User: The target is a bacterial MarR family protein.

Target sequence: MTRWSFLTTHARVLLIIAGEPDIRLRDIATALGITERRAHAVVADLVDNDYVNRQRVGRRNRYEIQSQRQINDDVIALNIGDLLDLLVRTSAKSGNIDGD

Starting binder: SLEEELEDLFVEFSRNVAKMSRDELRRHLERIESLVRALERATAGSGGFTPEDFKRIYKRAKEKAGPVSEEAEKLANAAAALFVYFPEPESQ

Predicted complex (target, then binder):
């Protein structure tokens, strides 16, 4: 079993959330062709690593990319915003990621 | 060796990433993933291929690549981070 599937759900969920912060888990699952259970697990993983915050706004969840979160590493220096820039370059779609 | 292939691929990636098309970038990242998976398989019986092993290879690749633009350096660092800090996929 591989542990390094960056082109799988995690990267695509991050891109989706960046473009649609109010998206529901069901819509993430539909967009990626995966189960809601898997979508939930991937989102939880991103939240557990502090790459994404989840907050309640009224009756819905809203996601927030933690762009300024630094990865403190002696070899690999970046923040999540830099990572997202790479992912956007790999994407065929651009949209509401523009953050004036 | 697989380690040498991965190192060479990151040297090429670092030198060219700022000028890559989207399709080229995706192919490079997929190739990197394939090499990492091959290394994980090849080392499964002897301690595995760890994030520390990956970082060692990437550090050597940065040194071999030489000076690159700040944009290329950030993009290469981001690619490396995907493979060091991304969680493993769920089993299915």
């Amino acid at each position: 079993m591989t542990r390094w599937s960056f082109l799988t759900t995690h990267a695509r969920v991050l891109l989706i959330i960046a473009g649609e912060p109010d998206i529901r888990l069901r819509d993430i699952a539909t967009a990626l062709g995966i189960t809601e259970r898997r979508a939930h697990a991937v989102v939880a993983d991103l939240v557990d690593n502090d790459y994404v915050n989840r907050q309640r706004v009224g009756r819905r969840n809203r996601y927030e990319i933690q762009s300024q979160r630094q990865i403190n590493d002696d070899v690999i220096a970046l923040n999540i915003g830099d990572l997202l820039d790479l992912l956007v370059r790999t994407s065929a779609k651009s949209g509401n990621i523009d953050g004036d | 060796s697989l380690e040498e292939e991965l190192e060479d691929l990151f040297v090429e990636f670092s030198r060219n990433v700022a000028k890559m098309s989207r399709d080229e970038l995706r192919r490079h990242l997929e190739r990197i993933e394939s090499l990492v998976r091959a290394l994980e398989r090849a080392t499964a019986g002897s301690g595995g291929f760890t994030p520390e092993d990956f970082k060692r290879i990437y550090k050597r690749a940065k040194e071999k690549a030489g000076p690159v633009s700040e944009e290329a350096e950030k993009l290469a660092n981001a690619a490396a981070a995907l493979f060091v800090y991304f969680p493993e996929p769920e089993s299915q």

All structures and outcomes here come from computer predictions, not laboratory measurements.

Binder F86, in a loop, packs against target H10 and L83. If F86Y were the only change, would predicted binding stay the same?

Reply: Yes, it stays about the same in the prediction. The pose shifts, and the tyrosine rests against target Y51, I71 and L83, while binder K55 leaves target I76. The gains and losses may cancel. The starting design remains the template, the best so far.

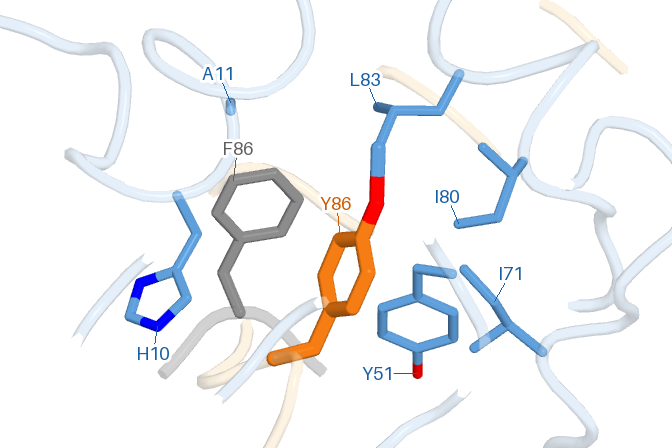
F86Y near target H10, Y51, I71 and L83, with the old side chain gray, the new one orange and target residues blue. The close-ups each come from a single predicted structure, whose polar contacts are dashed; the text goes by what most predictions agree on, which may be fewer bonds.

User: Binder L29, in helix 2, lies against target F6, and A79, in helix 4, grazes target L86. With L29E and A79S, should we expect improvement?

Reply: No, expect a decline. Both keep those contacts, but binder L25 loses target L86 and binder F83 loses target F6. Polar groups probably suit this greasy patch poorly, though either substitution could be responsible.

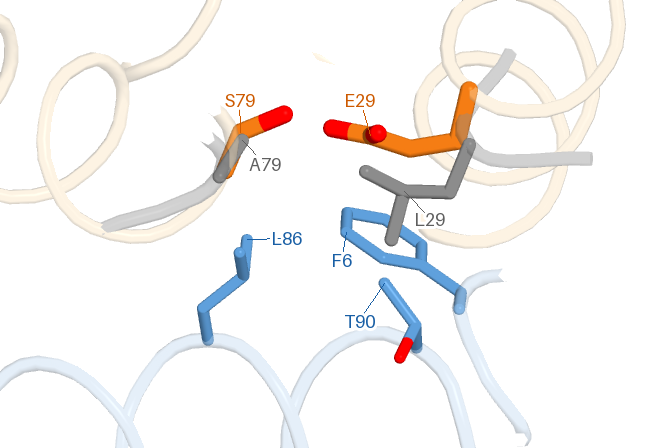
L29E and A79S with target F6, L86 and T90.

User: Consider L29I with P87R, where the binder's loop proline only brushes target H10 and D45. Does that raise, lower or preserve predicted binding?

Reply: It raises it. In a shifted pose, I29 reaches target W4, F6 and L86, and R87 lies against target F6. Binder F86 and E88 gain backbone hydrogen bonds to target T8 and F6, respectively. Isoleucine may fit the patch better, and removing proline may free the loop to pair with the target. The credit cannot be divided, and both substitutions enter the template.

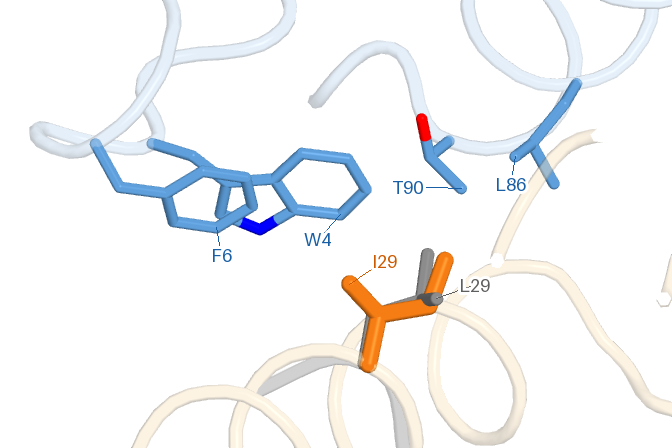
L29I with target W4, F6 and L86, the old binder overlaid on the new pose.

User: Binder I29 now touches target W4, F6 and L86, and K74, in helix 4, sits against target D82. What happens with I29V and K74E?

Reply: Predicted binding gets weaker. The shorter valine no longer reaches target L86, and E74 puts a negative charge beside target D82. Lost packing and repulsion could both contribute.

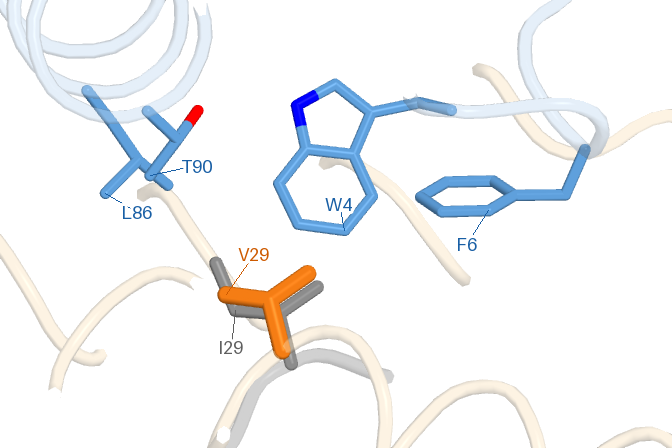
I29V with target W4, F6, L86 and T90.

User: Binder Y85, in helix 4, packs against target I71 and hydrogen-bonds to target D73. Is Y85L better, worse or the same as the template?

Reply: Worse, by prediction. Leucine hardly reaches target I71 and has no hydroxyl to offer D73. Tyrosine's length and polar tip both seem useful here.

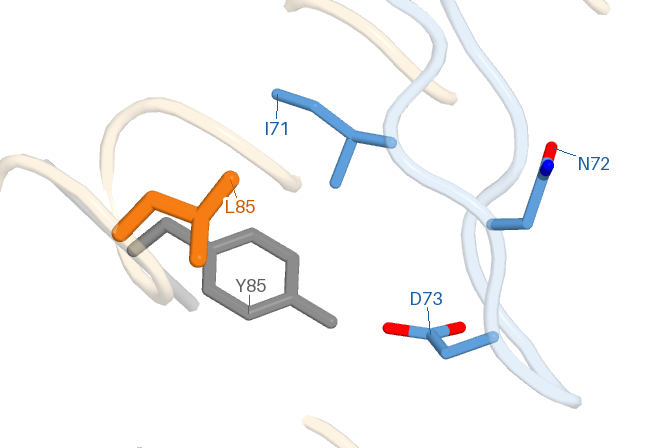
Y85L with target I71, N72 and D73.

User: Binder F86 now contacts target A11, Y51, I71 and L83, with a backbone bond to target T8. If F86Y were the only difference from this template, would predicted binding remain the same?

Reply: No, it would increase. Tyrosine keeps those contacts and adds a hydrogen bond to target Y51. The same substitution made little difference earlier, so the shifted pose probably places the hydroxyl where it can help. Y86 joins the template.

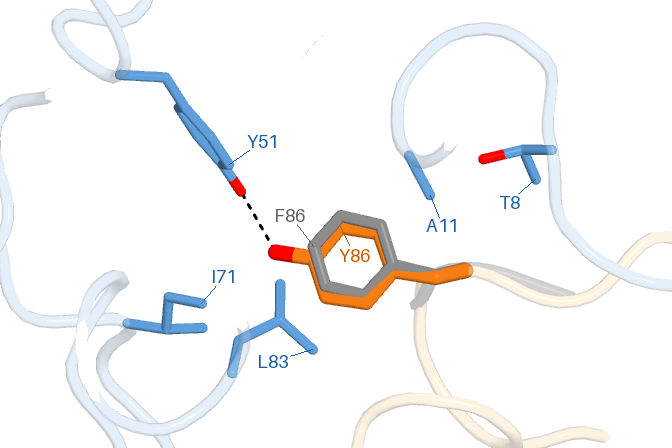
F86Y with target T8, A11, Y51, I71 and L83.

User: Binder K74 rests on target D82, and F83, in helix 4, on target F6. Should we expect K74D with F83H to improve the binder?

Reply: No, expect a steep decline. D74 sets one acid beside another at target D82. H83 still meets target F6, but with a smaller, more polar ring. Either change could be costly.

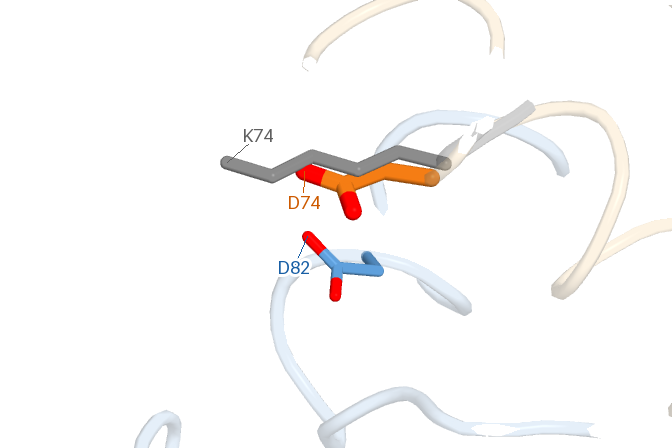
K74D with target D82.

User: Binder R26, in helix 2, skims target W4 and T90, while R87 lies on target F6. Do R26S and R87Q raise, lower or preserve predicted binding?

Reply: They lower it. S26 hydrogen-bonds to target R3 and Q87 stays on target F6, while binder K59 loses target V75. These contacts offer no clear explanation.

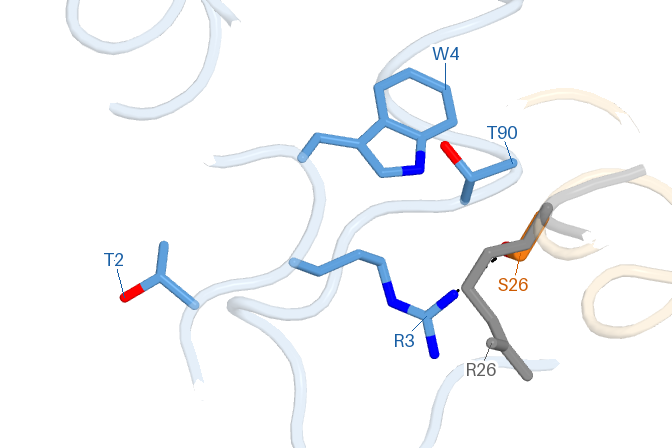
R26S with target T2, R3, W4 and T90.

User: Binder E33, in helix 2, packs against target F6. What happens if we go with E33R?

Reply: Predicted binding gets much weaker. Arginine still touches target F6, but binder I29 loses target L86, L82 loses target W4, and R22 loses its hydrogen bond to the backbone of target R89. The larger, oppositely charged side chain may unsettle the surrounding fit.

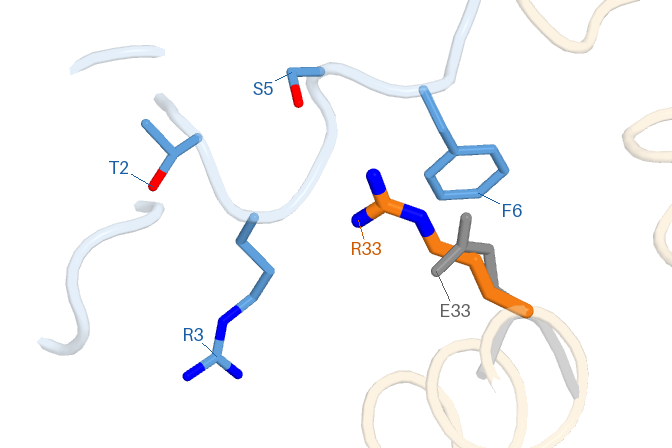
E33R with target T2, R3, S5 and F6.

User: Binder E71, in helix 4, forms a salt bridge with target R89. Is E71D better, worse or the same?

Reply: Much worse, the prediction says. The bridge survives, but the shorter aspartate lies close to target D85. Glutamate's extra length probably lets it reach the arginine while avoiding that repulsion.

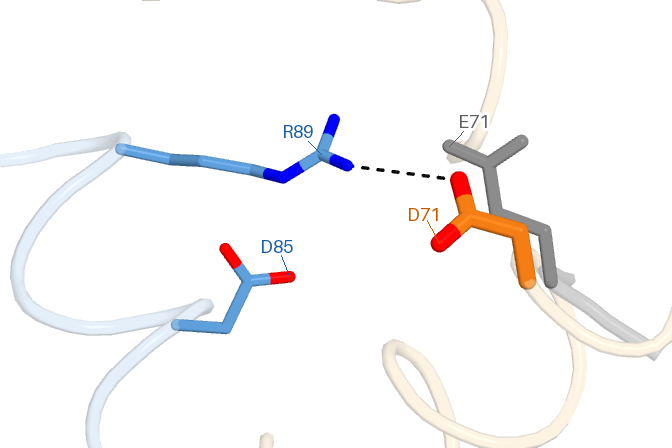
E71D with target D85 and R89.

User: Binder I29 touches target W4, F6 and L86, and Y86 hydrogen-bonds to target Y51. If I29L and Y86F were the only differences, would predicted binding hold steady?

Reply: No, it would decrease. Leucine leaves that patch and only grazes target T90, while phenylalanine gives up the bond to target Y51. The hydroxyl has already helped on its own in this setting, so its loss probably explains at least part of the drop.

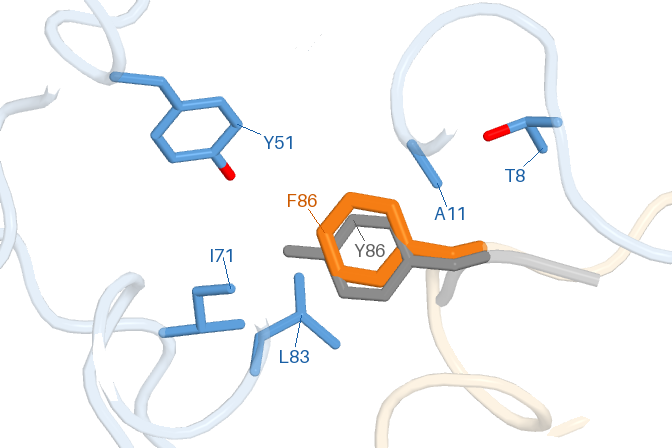
Y86F with target T8, A11, Y51, I71 and L83.

User: Binder R22, in helix 2, contacts target R89 and bonds to its backbone. Binder L82, in helix 4, nestles among target W4, F6, L83, L86 and L87. Should we expect improvement from R22K with L82E?

Reply: No, expect a severe decline. The prediction cannot place the binder reliably, so the new contacts are unknown. Forcing a charge into the hydrophobic cluster is the likelier cause, though R22K is never tried alone.

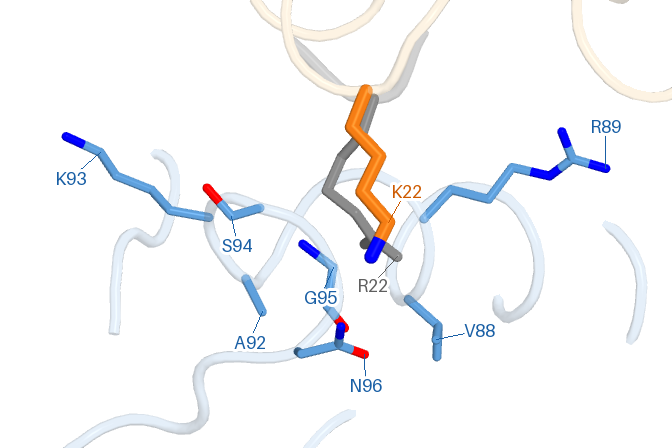
R22K near target V88, R89 and A92, the variant overlaid on the earlier design's pose.

User: Consider K74L alone, replacing the binder lysine that lies against target D82. Does it raise, lower or preserve predicted binding?

Reply: It lowers it sharply. Leucine makes only glancing contact with target A77 and D82. Since both variants with an acid here also fall behind, a long, positive side chain seems to suit this spot.

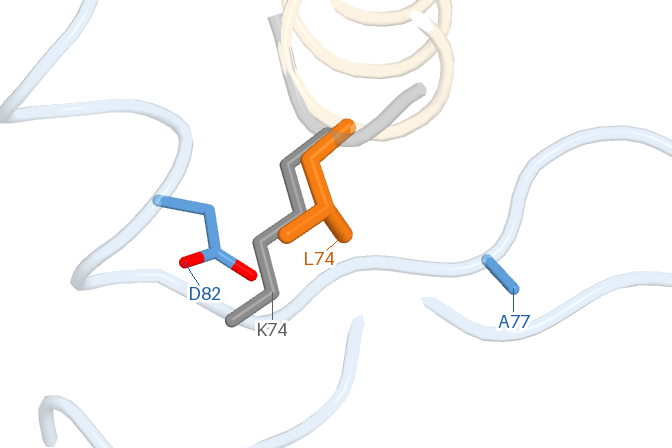
K74L with target A77 and D82.

User: Binder Y85 hydrogen-bonds to target D73, and Y86 to target Y51. What happens with Y85N and Y86W?

Reply: Binding is predicted to weaken. N85 bonds to target N72 instead. W86 spreads onto target H10 and L14 but makes no hydrogen bond to target Y51. The broader packing apparently fails to repay the loss of the tyrosines' bonds.

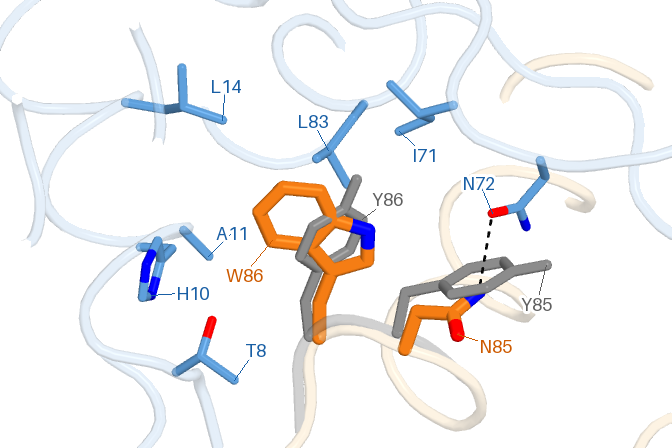
Y86W and Y85N with target T8, H10, A11, L14, I71 and N72.

User: Binder K62, in helix 3, bonds to the backbone of target V75, and Y86 sits against target Y51 and I71. Is K62L with Y86W better, worse or the same?

Reply: Worse, as modelled. L62 finds no lasting partner. W86 gains target H10 but loses I71 and the hydrogen bond to Y51. Each substitution removes a polar anchor, so both may contribute.

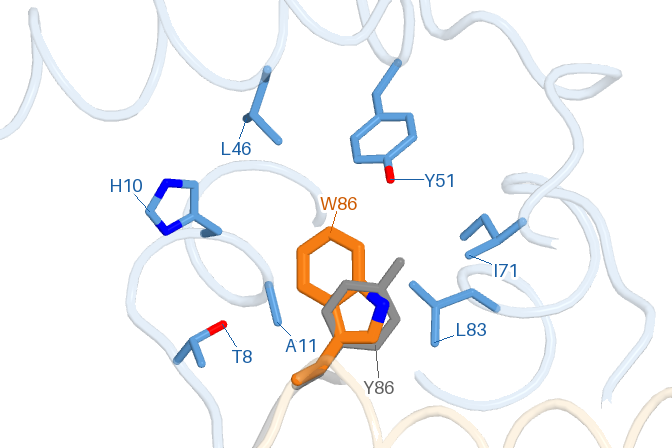
Y86W with target T8, H10, A11, Y51, I71 and L83.

User: Binder E30, in helix 2, just brushes target W4, and Y85 bonds to target D73. With only E30R and Y85F changed, would predicted binding remain the same?

Reply: No, it would fall. R30 packs against target W4 but brings its positive charge near target R3. F85 touches target I76 and cannot hydrogen-bond to D73. Every replacement tried for binder Y85 loses that bond and does worse, which suggests it matters.

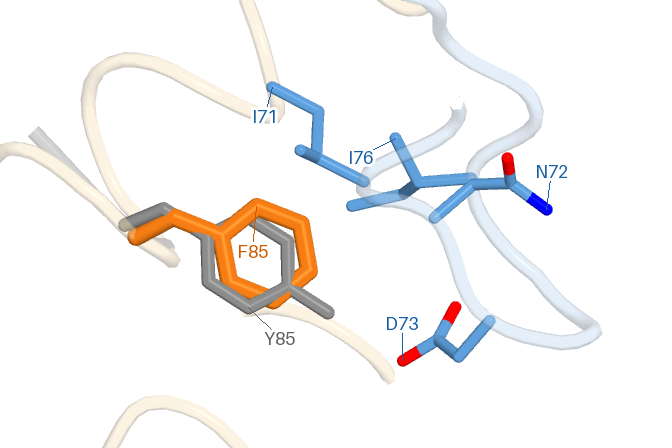
Y85F with target I71, N72, D73 and I76.

User: Binder L25, in helix 2, contacts target L86, R89 and T90, and E33 contacts target F6. Should we expect L25W with E33L to help?

Reply: No, expect a large decline. W25 loses target R89, L33 stays on target F6, and binder I29 comes away from target W4 and L86. The bulky tryptophan may wedge the surfaces apart, but replacing E33 could also be responsible.

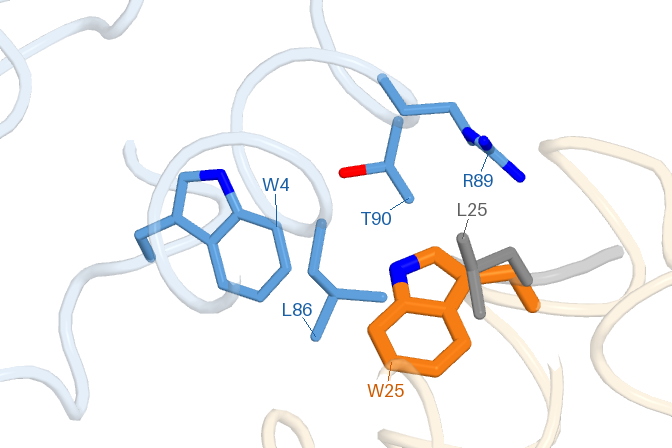
L25W with target W4, L86, R89 and T90.

User: Binder E33 and F83 both lie against target F6. Do E33D and F83A raise, lower or preserve predicted binding?

Reply: They lower it greatly. D33 still touches target F6, but A83 scarcely does, and binder L82 loses target W4. Removing the ring probably leaves a gap, and the shorter acid may add to the cost.

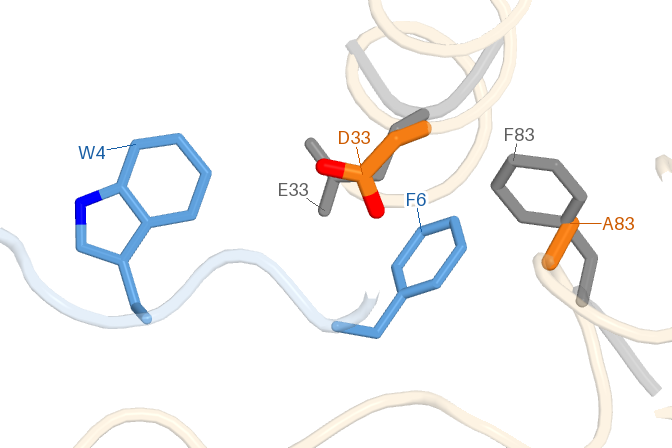
E33D and F83A with target W4 and F6, the old binder overlaid on the new pose.

User: Binder E12, in helix 1, has no consistent target contact, and V84, in helix 4, packs against target I76. What happens with E12S and V84I?

Reply: Predicted binding improves. S12 stays clear of the target, I84 only brushes target I76, and binder A80 loses its contact with that residue. The contacts do not explain the gain, and neither substitution is tried alone. Both enter the template.

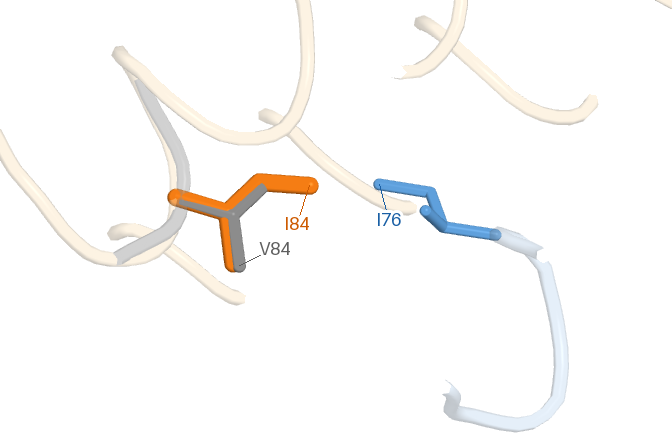
V84I with target I76.

User: Which design comes out best, and what does this target want from a binder?

Reply: The best is this last template, carrying E12S, L29I, V84I, F86Y and P87R. It is predicted to bind far better than the starting design, with a confidently modelled interface.

Final binder: SLEEELEDLFVSFSRNVAKMSRDELRRHIERIESLVRALERATAGSGGFTPEDFKRIYKRAKEKAGPVSEEAEKLANAAAALFIYYREPESQ

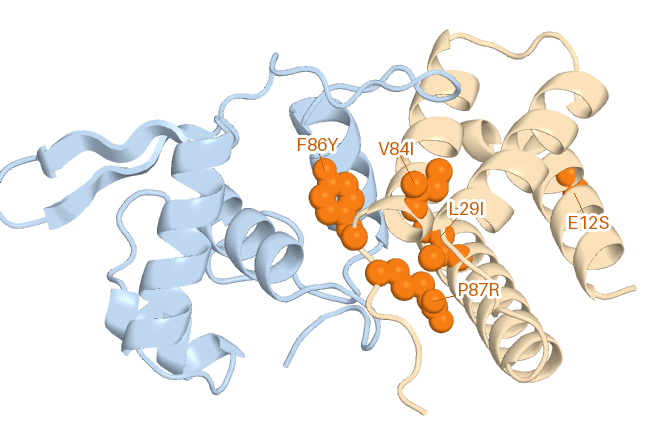
The final complex, with the target pale blue, the binder pale orange and side chains that differ from the start as orange spheres.

The predictions favor a snug hydrophobic core of binder L25, I29, L82 and F83 against target W4, F6, L83, L86 and L87. Variants that put charge into this core, shrink it or add bulk all fare worse, although that evidence comes from paired substitutions.

Beside the core, they favor tyrosines at binder positions 85 and 86, hydrogen-bonding to target D73 and Y51. The loop carrying Y86 and R87 pairs with the target's backbone at T8 and F6, an arrangement that appears when P87R and L29I arrive together.

Around the rim, they favor long side chains with the appropriate charge: binder E71 for target R89, and K74 beside target D82. Binder E33 is worth keeping near target F6, though the reason is less clear, as is K62 for the backbone of target V75. They disfavor like charges near target D82, D85 or R3, and trading a well-placed hydrogen bond for a bigger ring.